The target is a bacterial protein containing an outer membrane beta-barrel domain.

Target sequence: MKKLLLSAVIAVFTMINLNAQESRFGLKAGADFASMKFKAEGENLSTSETGFYIGAFAEIGISENFIFQLEVLYVSIEDFDQIAIPLMAKFPVSEEFDVLVGPALGILLDSEEGMKSLNFGLEAGIAYDISEDFFIEARYNLGLANLLEDAPSDYSVKLSGFFAGIGYKF

The site spans several strands and their neighbouring loops, with a mix of hydrophobic, polar and charged side chains. The binder is a helical miniprotein of 67 residues.

Starting sequence: SVRKAYDEVAGLPGLSDDELEFLSIAEPNLDKKASFKTYSKMFVLAVEAFSKSQEKLFAVMVRAQNQ

The predicted pose of the binder on its target:
Amino acid sequence: MKKLLLSAVIAVFTMINLNAQESRFGLKAGADFASMKFKAEGENLSTSETGFYIGAFAEIGISENFIFQLEVLYVSIEDFDQIAIPLMAKFPVSEEFDVLVGPALGILLDSEEGMKSLNFGLEAGIAYDISEDFFIEARYNLGLANLLEDAPSDYSVKLSGFFAGIGYKF
Amino acid sequence: SVRKAYDEVAGLPGLSDDELEFLSIAEPNLDKKASFKTYSKMFVLAVEAFSKSQEKLFAVMVRAQNQ
């Protein structure tokens, strides 16, 4: 485990150094249309809330048609805040249009007793450049972690969300 | 209704501490949508209940999610 983690860190650092001139940084913000799904034996419960996200990201050009994008976002829903860290593979499919996919980690800042603080999921989305520096985006995060601490069989709490927003690249 | 489901549970004898706490959290939210935080706490308490009222607690939550 430690050797694999160290290897991954070294690989990312190496890619950054090899592609320094292909790096861009940016800020983005938007709406989070979040959904929480509760499962308990024969019951399926779902509730939704709208919040916002704001944060920063780095694009690291790996090749002409593959960009790695690391993001750190503050995601705020009433009394349910988190820090999200998407790790995205970004593929330019045209001059203005990108498709993104990757894992995303979440650190829940306001988790209740009986709920875990670490979330993870798979995220996919699109981005469209509206100018040289501005873009719009839409993302879907499929939460895979069971946030229920000490969960009995057939009991789960999972968090998912749809994100839509605007970004600026420096 | 959410009120009817709540009243059915609240009228049960021998409610546990978790069930009583569920009711205290649910009661102010009978006429409005609960936040993620509140709904999650209600779910945790319902999961931890070891009484004949557990299904009724989930019924309150089902109706609450639909308002």

All structures and binding outcomes here are computed, not measured. Each trial edits the baseline, the best design so far. The starting design has no reliable placement on the target, so what its residues touch is unknown. Residues belong to the binder unless identified as the target's.

## Trial 1

Problem: S40W/V47W/M61Y puts large aromatics on helices 3 and 4. Is the predicted effect on affinity enhancing, neutral or detrimental?

Solution: Detrimental. No dependable pose emerges. The added bulk may be hard to accommodate, though no single edit can be blamed.

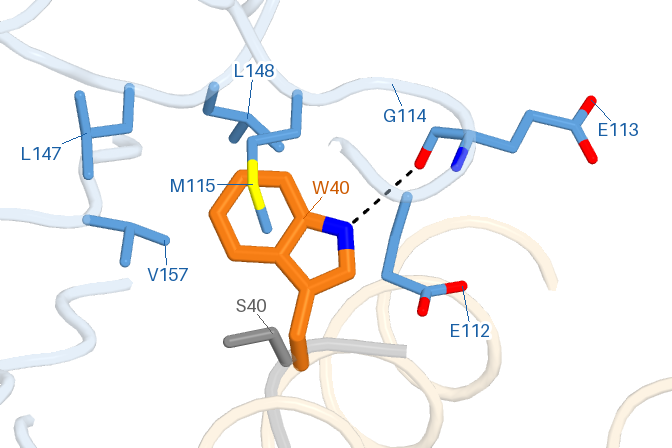
S40W near target Glu112 to Met115, Leu148 and Val157, with the old side chain gray, the new one orange and target residues blue. These views use one predicted model apiece and draw its polar contacts as dashes; the text follows the consensus of the predictions, so the two can differ.

## Trial 2

Problem: Does K37R/F43G, on helix 3, render the binder less effective in the predictions?

Solution: Yes, less effective, with placement still uncertain. Arginine keeps the charge of Lys37, so the likelier cost is glycine, which removes the Phe43 ring and tends to loosen helices.

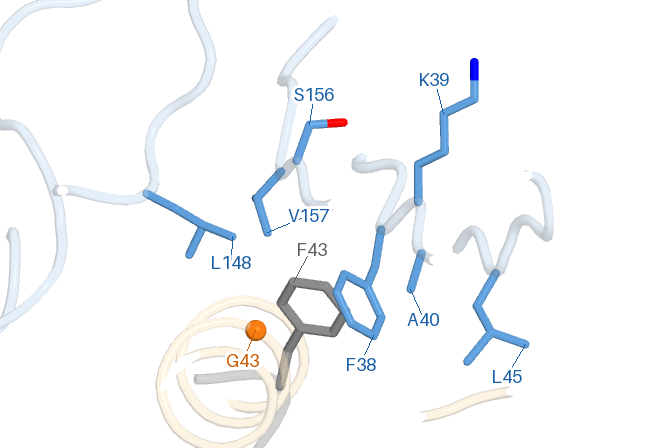
F43G beside target Phe38, Ala40, Leu148 and Val157.

## Trial 3

Problem: K37D/M61I reverses a charge on helix 3 and adds branching on helix 4. Is the variant predicted to lose affinity?

Solution: Yes, predicted affinity is lost. Contacts remain unresolved, but aspartate could be repelled by the site's acidic residues.

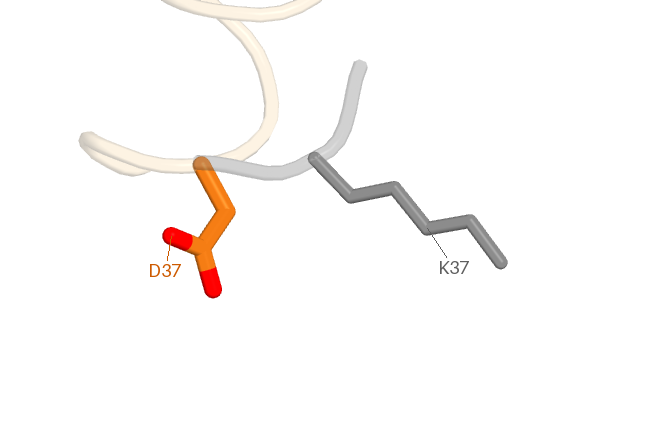
K37D, with the old binder laid onto the new pose and no target residue close enough to draw.

## Trial 4

Problem: S40E/F58S/Q65N adds an acid to helix 3 and shrinks two side chains on helix 4. Is it likely to strengthen predicted binding?

Solution: No, it is expected to weaken it. Without a trustworthy pose, the extra negative charge and the lost aromatic surface are both plausible causes.

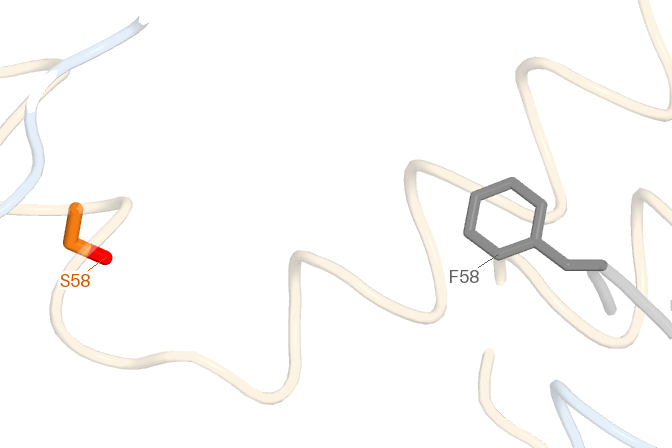
F58S, with the old binder overlaid on the new pose and no target residue within drawing range.

## Trial 5

Problem: F36V/V62N trims a ring from helix 3 and makes a helix 4 position polar. How would you characterise its impact on the modelled bound state?

Solution: The modelled bound state is destabilised. No contacts can be assigned, but both edits remove hydrophobic surface that might otherwise be buried.

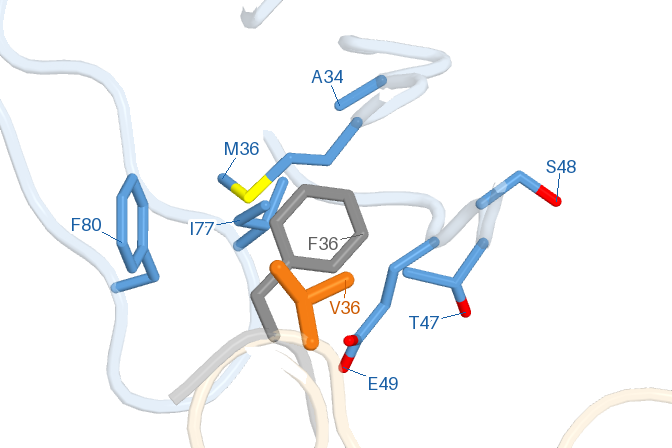
F36V among target Ala34, Met36, Ile77 and Phe80.

## Trial 6

Problem: F43Y/V44A adds a hydroxyl to one helix 3 residue and shortens its neighbour. Is predicted complex formation favoured or disfavoured?

Solution: Disfavoured. The pose stays uncertain; the lower hydrophobicity of this pair may be responsible.

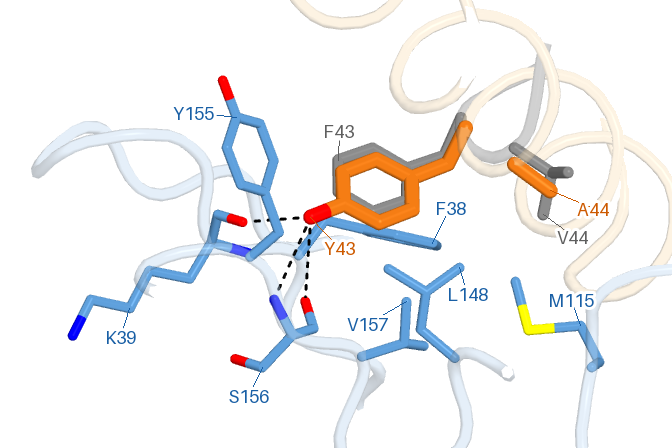
F43Y/V44A near target Phe38, Met115, Leu148 and Val157.

## Trial 7

Problem: G14N/Q65H changes a loop glycine and a glutamine late in helix 4. Classify its predicted effect on affinity: enhancing, neutral or detrimental?

Solution: Neutral. The binder still has no settled placement, and these polar replacements seem tolerated without being useful.

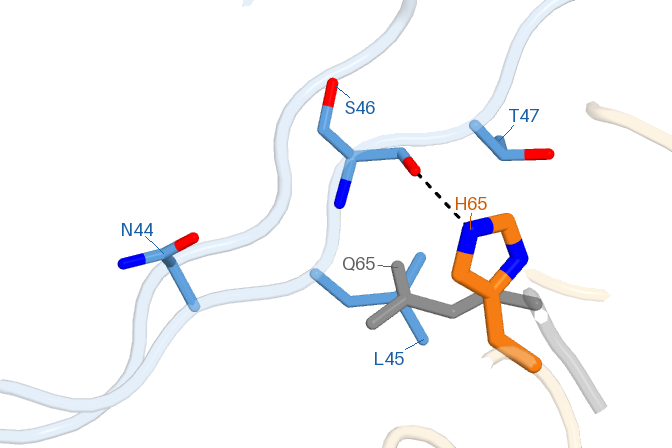
Q65H beside target Asn44, Leu45, Ser46 and Thr47.

## Trial 8

Problem: Does K37Y/Y39L/V44W, all on helix 3, make the binder less effective in the model?

Solution: Yes, less effective. No reliable contacts explain this. Losing the Lys37 charge or crowding position 44 could contribute, and Y39L cannot be separated from them.

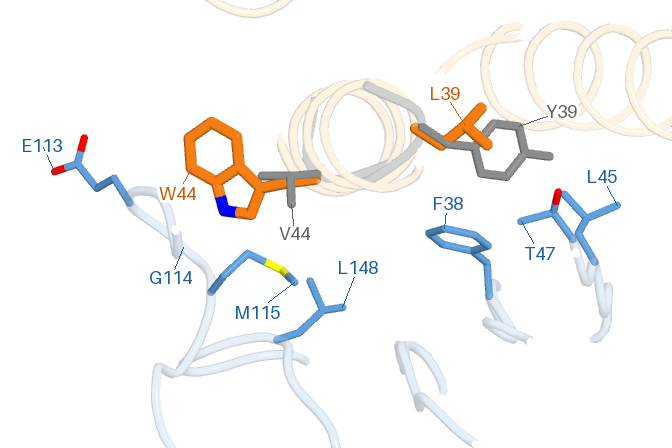
Y39L/V44W with target Phe38, Leu45, Gly114 and Met115.

## Trial 9

Problem: K33P/Y39S puts proline in a loop and removes a ring from helix 3. Does the variant lose predicted affinity?

Solution: No, predicted affinity is preserved. This variant can be placed: Ser39 rests against target Phe38, while Pro33 makes no lasting contact. Position 39 apparently does not require a ring. The edits are not kept.

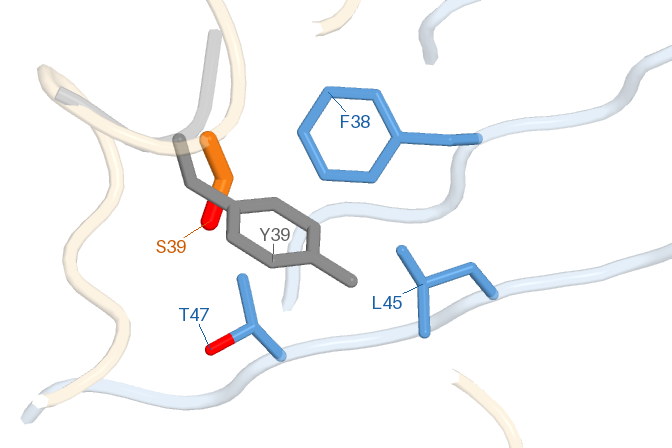
Y39S beside target Phe38, Leu45 and Thr47.

## Trial 10

Problem: Is K41H/F43M, replacing a lysine and an aromatic on helix 3, likely to strengthen modelled binding?

Solution: No, probably neutral. The pose is unresolved, but methionine is large and hydrophobic and may stand in for phenylalanine.

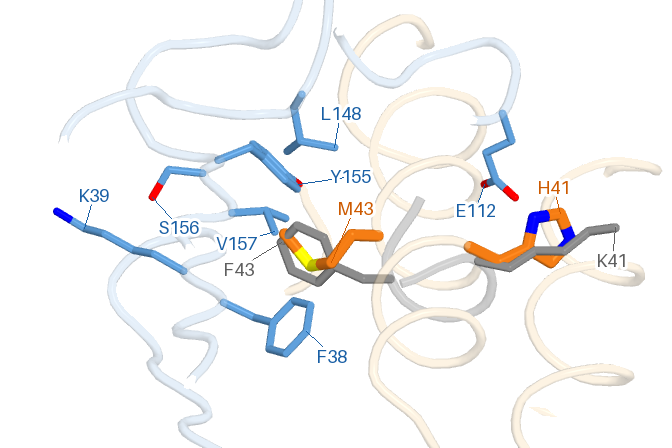
K41H/F43M near target Phe38, Glu112, Leu148 and Val157.

## Trial 11

Problem: K41Y/V47L/Q54I makes helices 3 and 4 more hydrophobic. What is its impact on the computed bound state?

Solution: The computed bound state is destabilised. There is no credible pose to show why, but added hydrophobicity does not appear sufficient in itself.

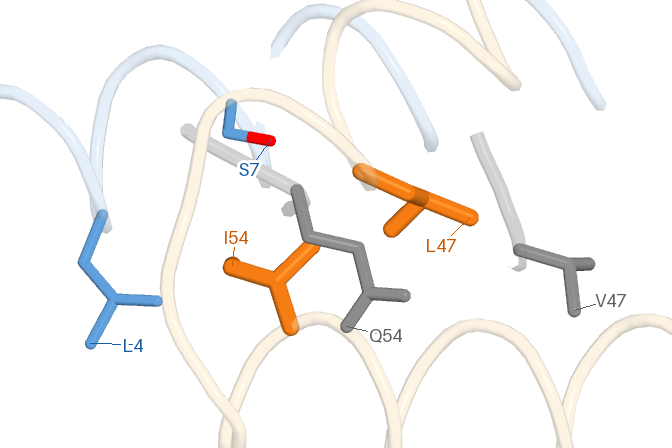
V47L/Q54I near target Leu4 and Ser7, with the old binder laid onto the new pose.

## Trial 12

Problem: S35T/Y39W enlarges a loop residue and a helix 3 aromatic. Does the model favour or disfavour complex formation?

Solution: Neither; predicted formation is unaffected, and the baseline stays. Thr35 meets target Glu78, and Trp39 lies against target Phe38, Leu45 and Thr47. Since serine is also tolerated, size at position 39 seems to matter little.

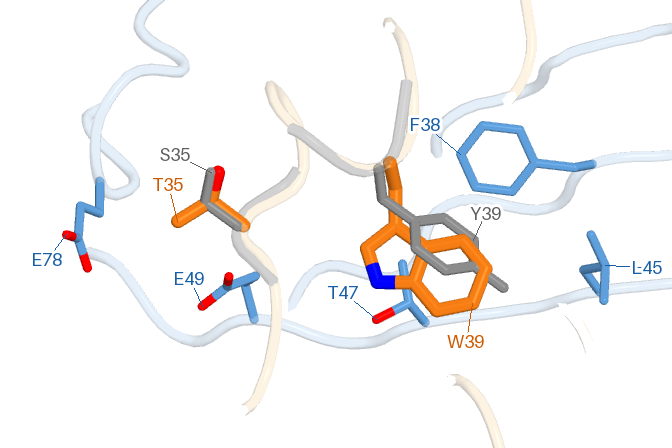
S35T/Y39W with target Phe38, Leu45, Thr47, Glu49 and Glu78.

## Trial 13

Problem: K37Q/F43W/F58Y removes a charge and enlarges aromatics on helices 3 and 4. Is its predicted effect on affinity enhancing, neutral or detrimental?

Solution: Detrimental, with no assignable contacts. Every variant replacing Lys37 has fared worse, which suggests a role for the lysine, although it never changes alone.

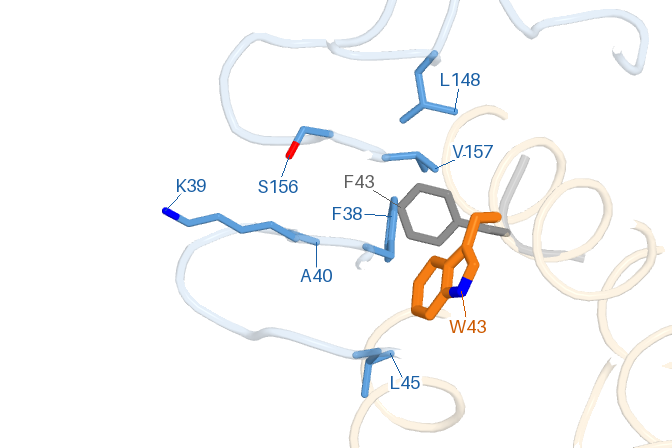
F43W among target Phe38, Ala40, Leu148 and Val157.

## Trial 14

Problem: F50G/V60K/Q65H alters the loop after helix 3 and two positions on helix 4. Is the binder predicted to become less effective?

Solution: Yes, less effective, and its placement is unclear. Q65H is tolerated in trial 7, so suspicion falls on the flexible Gly50 or the newly charged Lys60.

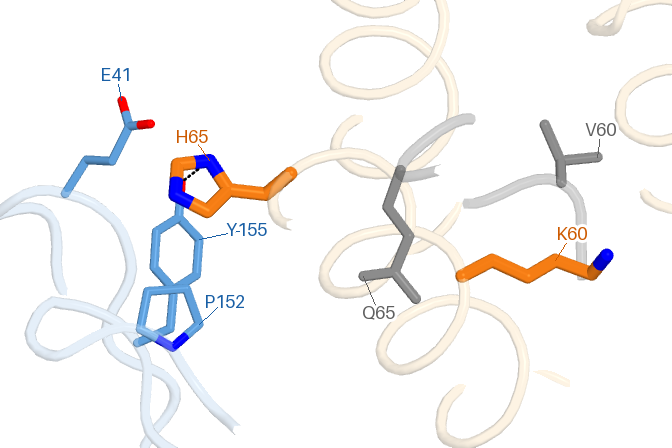
V60K/Q65H with target Glu41, Pro152 and Tyr155, the old binder superimposed on the new pose.

## Trial 15

Problem: D18L/E48R replaces acids on helices 2 and 3 with leucine and arginine. Does the variant lose predicted affinity?

Solution: No, it gains predicted affinity and becomes the baseline. Leu18 has no consistent target contact, while Arg48 grazes target Glu113 and Gly114. Reversing the charge beside this acidic loop plausibly relieves repulsion, though this trial does not separate the edits.

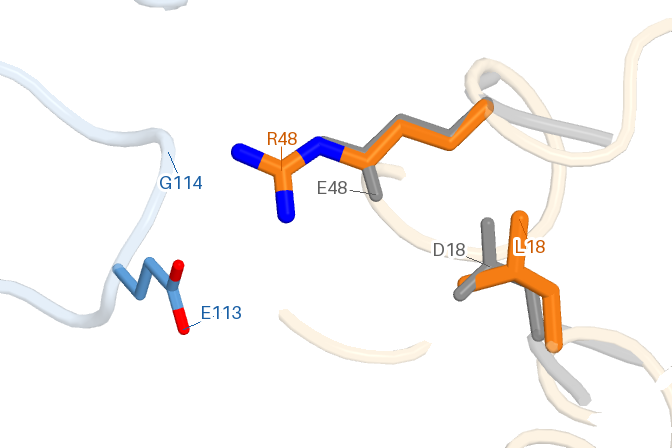
D18L/E48R, with target Glu113 and Gly114.

## Trial 16

Problem: In the new baseline, Phe36 nestles among target Ala34 to Met36, Thr47 to Glu49, Ile77 and Phe80. Phe43 lies against target Phe38 to Ala40 and Val157, and Val62 meets target Leu45. Is F36T/F43V/V62M likely to strengthen predicted binding?

Solution: No, it is expected to weaken it. The pose becomes unreliable. Small branched side chains probably cannot cover the strand surface as the rings do, although V62M may also contribute.

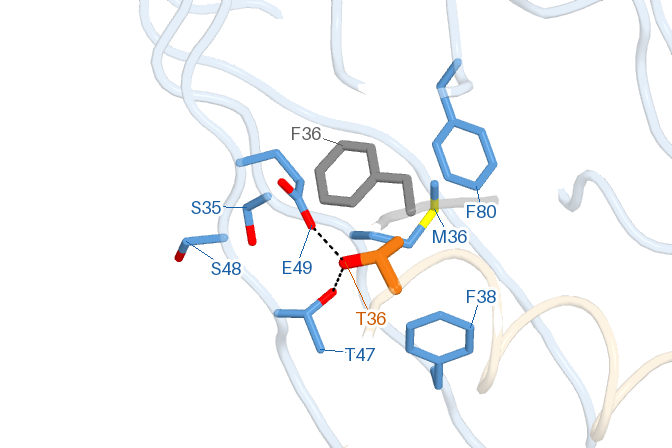
F36T beside target Met36, Phe38, Thr47 and Phe80.

## Trial 17

Problem: Ser35, in a loop, brushes target Glu49 and Glu78, while Phe36 and Phe43 sit on the target's strands. How would you characterise the impact of S35K/F36R/F43G on the modelled bound state?

Solution: The modelled bound state is greatly destabilised, and no clear pose survives. Lysine might suit the nearby acids, but placing a charge at the largely hydrophobic site of Phe36 and deleting the Phe43 side chain probably outweigh any attraction.

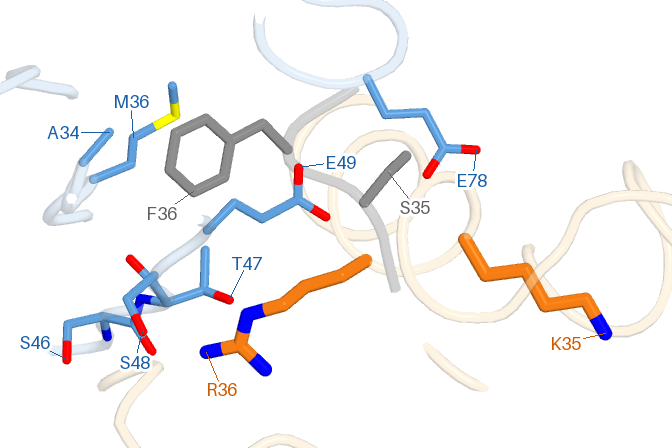
S35K/F36R near target Met36, Glu49 and Glu78, with the variant laid onto the earlier design's pose.

## Trial 18

Problem: Phe50, in a loop, and Ser53, on helix 4, make no persistent target contact, and Gln54 only skims target Tyr155. Is predicted complex formation favoured or disfavoured by F50P/S53K/Q54L?

Solution: Strongly favoured, and this variant becomes the baseline. None of the new side chains holds a target contact, but the interface shifts elsewhere. Lys41 now meets target Glu112, Arg48 forms a salt bridge with target Glu113, and Lys52 forms one with target Glu41. Phe58 leaves target Ala40, while Met61 and Gln65 leave target Leu45. The effect is probably indirect: a reshaped junction between helices 3 and 4 may present existing positive charges better to the acidic loops.

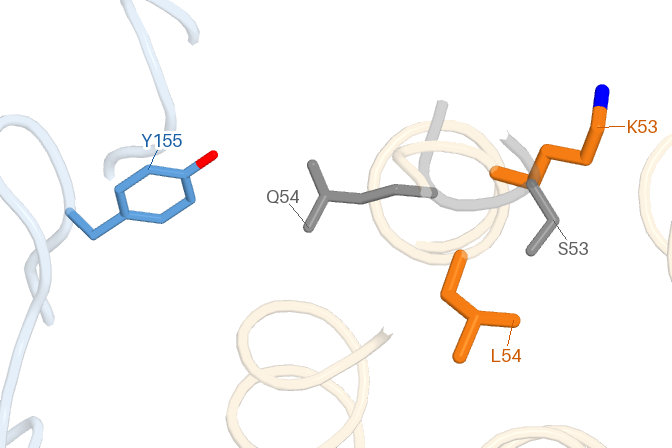
S53K/Q54L, with target Tyr155.

## Trial 19

Problem: Leu18, Pro50 and Lys53 all lack stable target contacts. Classify the predicted effect of L18D/P50E/K53S on affinity: enhancing, neutral or detrimental?

Solution: Neutral, so the baseline stays. The replacements do not engage the target either. Leu18, Pro50 and Lys53 thus seem dispensable, which points to E48R for the gain in trial 15, and to Q54L, the removal of Phe50 or both in trial 18. Context or the exact replacement may matter, since earlier variants containing F50G or Q54I fare worse.

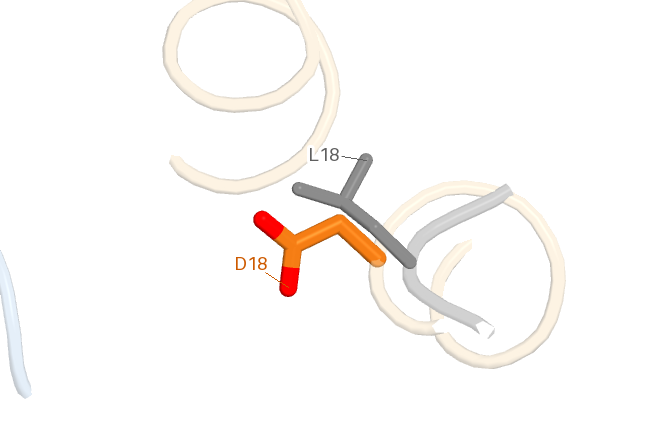
L18D, with no target residue near enough to draw.

## The final design

The best design overall comes from trial 18 and carries D18L/E48R/F50P/S53K/Q54L. Its predicted binding is far better than that of the start, and its interface is modelled with confidence.

Final sequence: SVRKAYDEVAGLPGLSDLELEFLSIAEPNLDKKASFKTYSKMFVLAVRAPSKKLEKLFAVMVRAQNQ

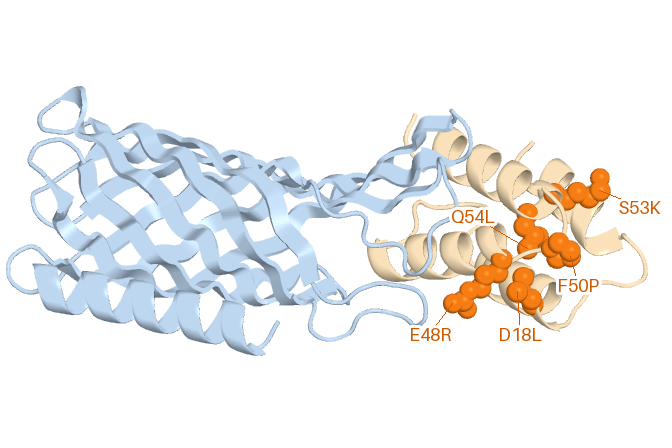
The final complex, with the target pale blue, the binder pale orange and side chains that differ from the start as orange spheres.

The predictions favour large hydrophobic side chains on helix 3 against the target's strands. Phe36 occupies the patch around target Met36, Ile77, Phe80 and Leu159. Phe43 covers target Phe38, Ala40, Leu148 and Val157, and methionine is the only tested replacement that appears tolerated there. Compact residues fit alongside: Ser40 and Val44 against target Met115, and Val47 against target Leu148, Pro152 and Tyr155. On helix 4, nonpolar Phe58, Ala59 and Val62 gather around target Leu45.

Around this core, the predictions favour positive charges facing the target's glutamates: Lys37 with target Glu112, Arg48 with target Glu113, Lys52 with target Glu41 and Arg63 with target Glu43. Hydrogen bonds join Lys33 to target Ser48, Lys52 and Glu55 to target Tyr155, and Asn66 to target Thr47, although position 33, like 39, seems permissive.

Because edits always come in groups, the cautions are inferences. The predictions argue against small or charged residues in place of Phe36, small ones in place of Phe43, tryptophan at positions 40, 44 and 47, and acids at positions 37, 40 and 48, which face the target's acidic loops.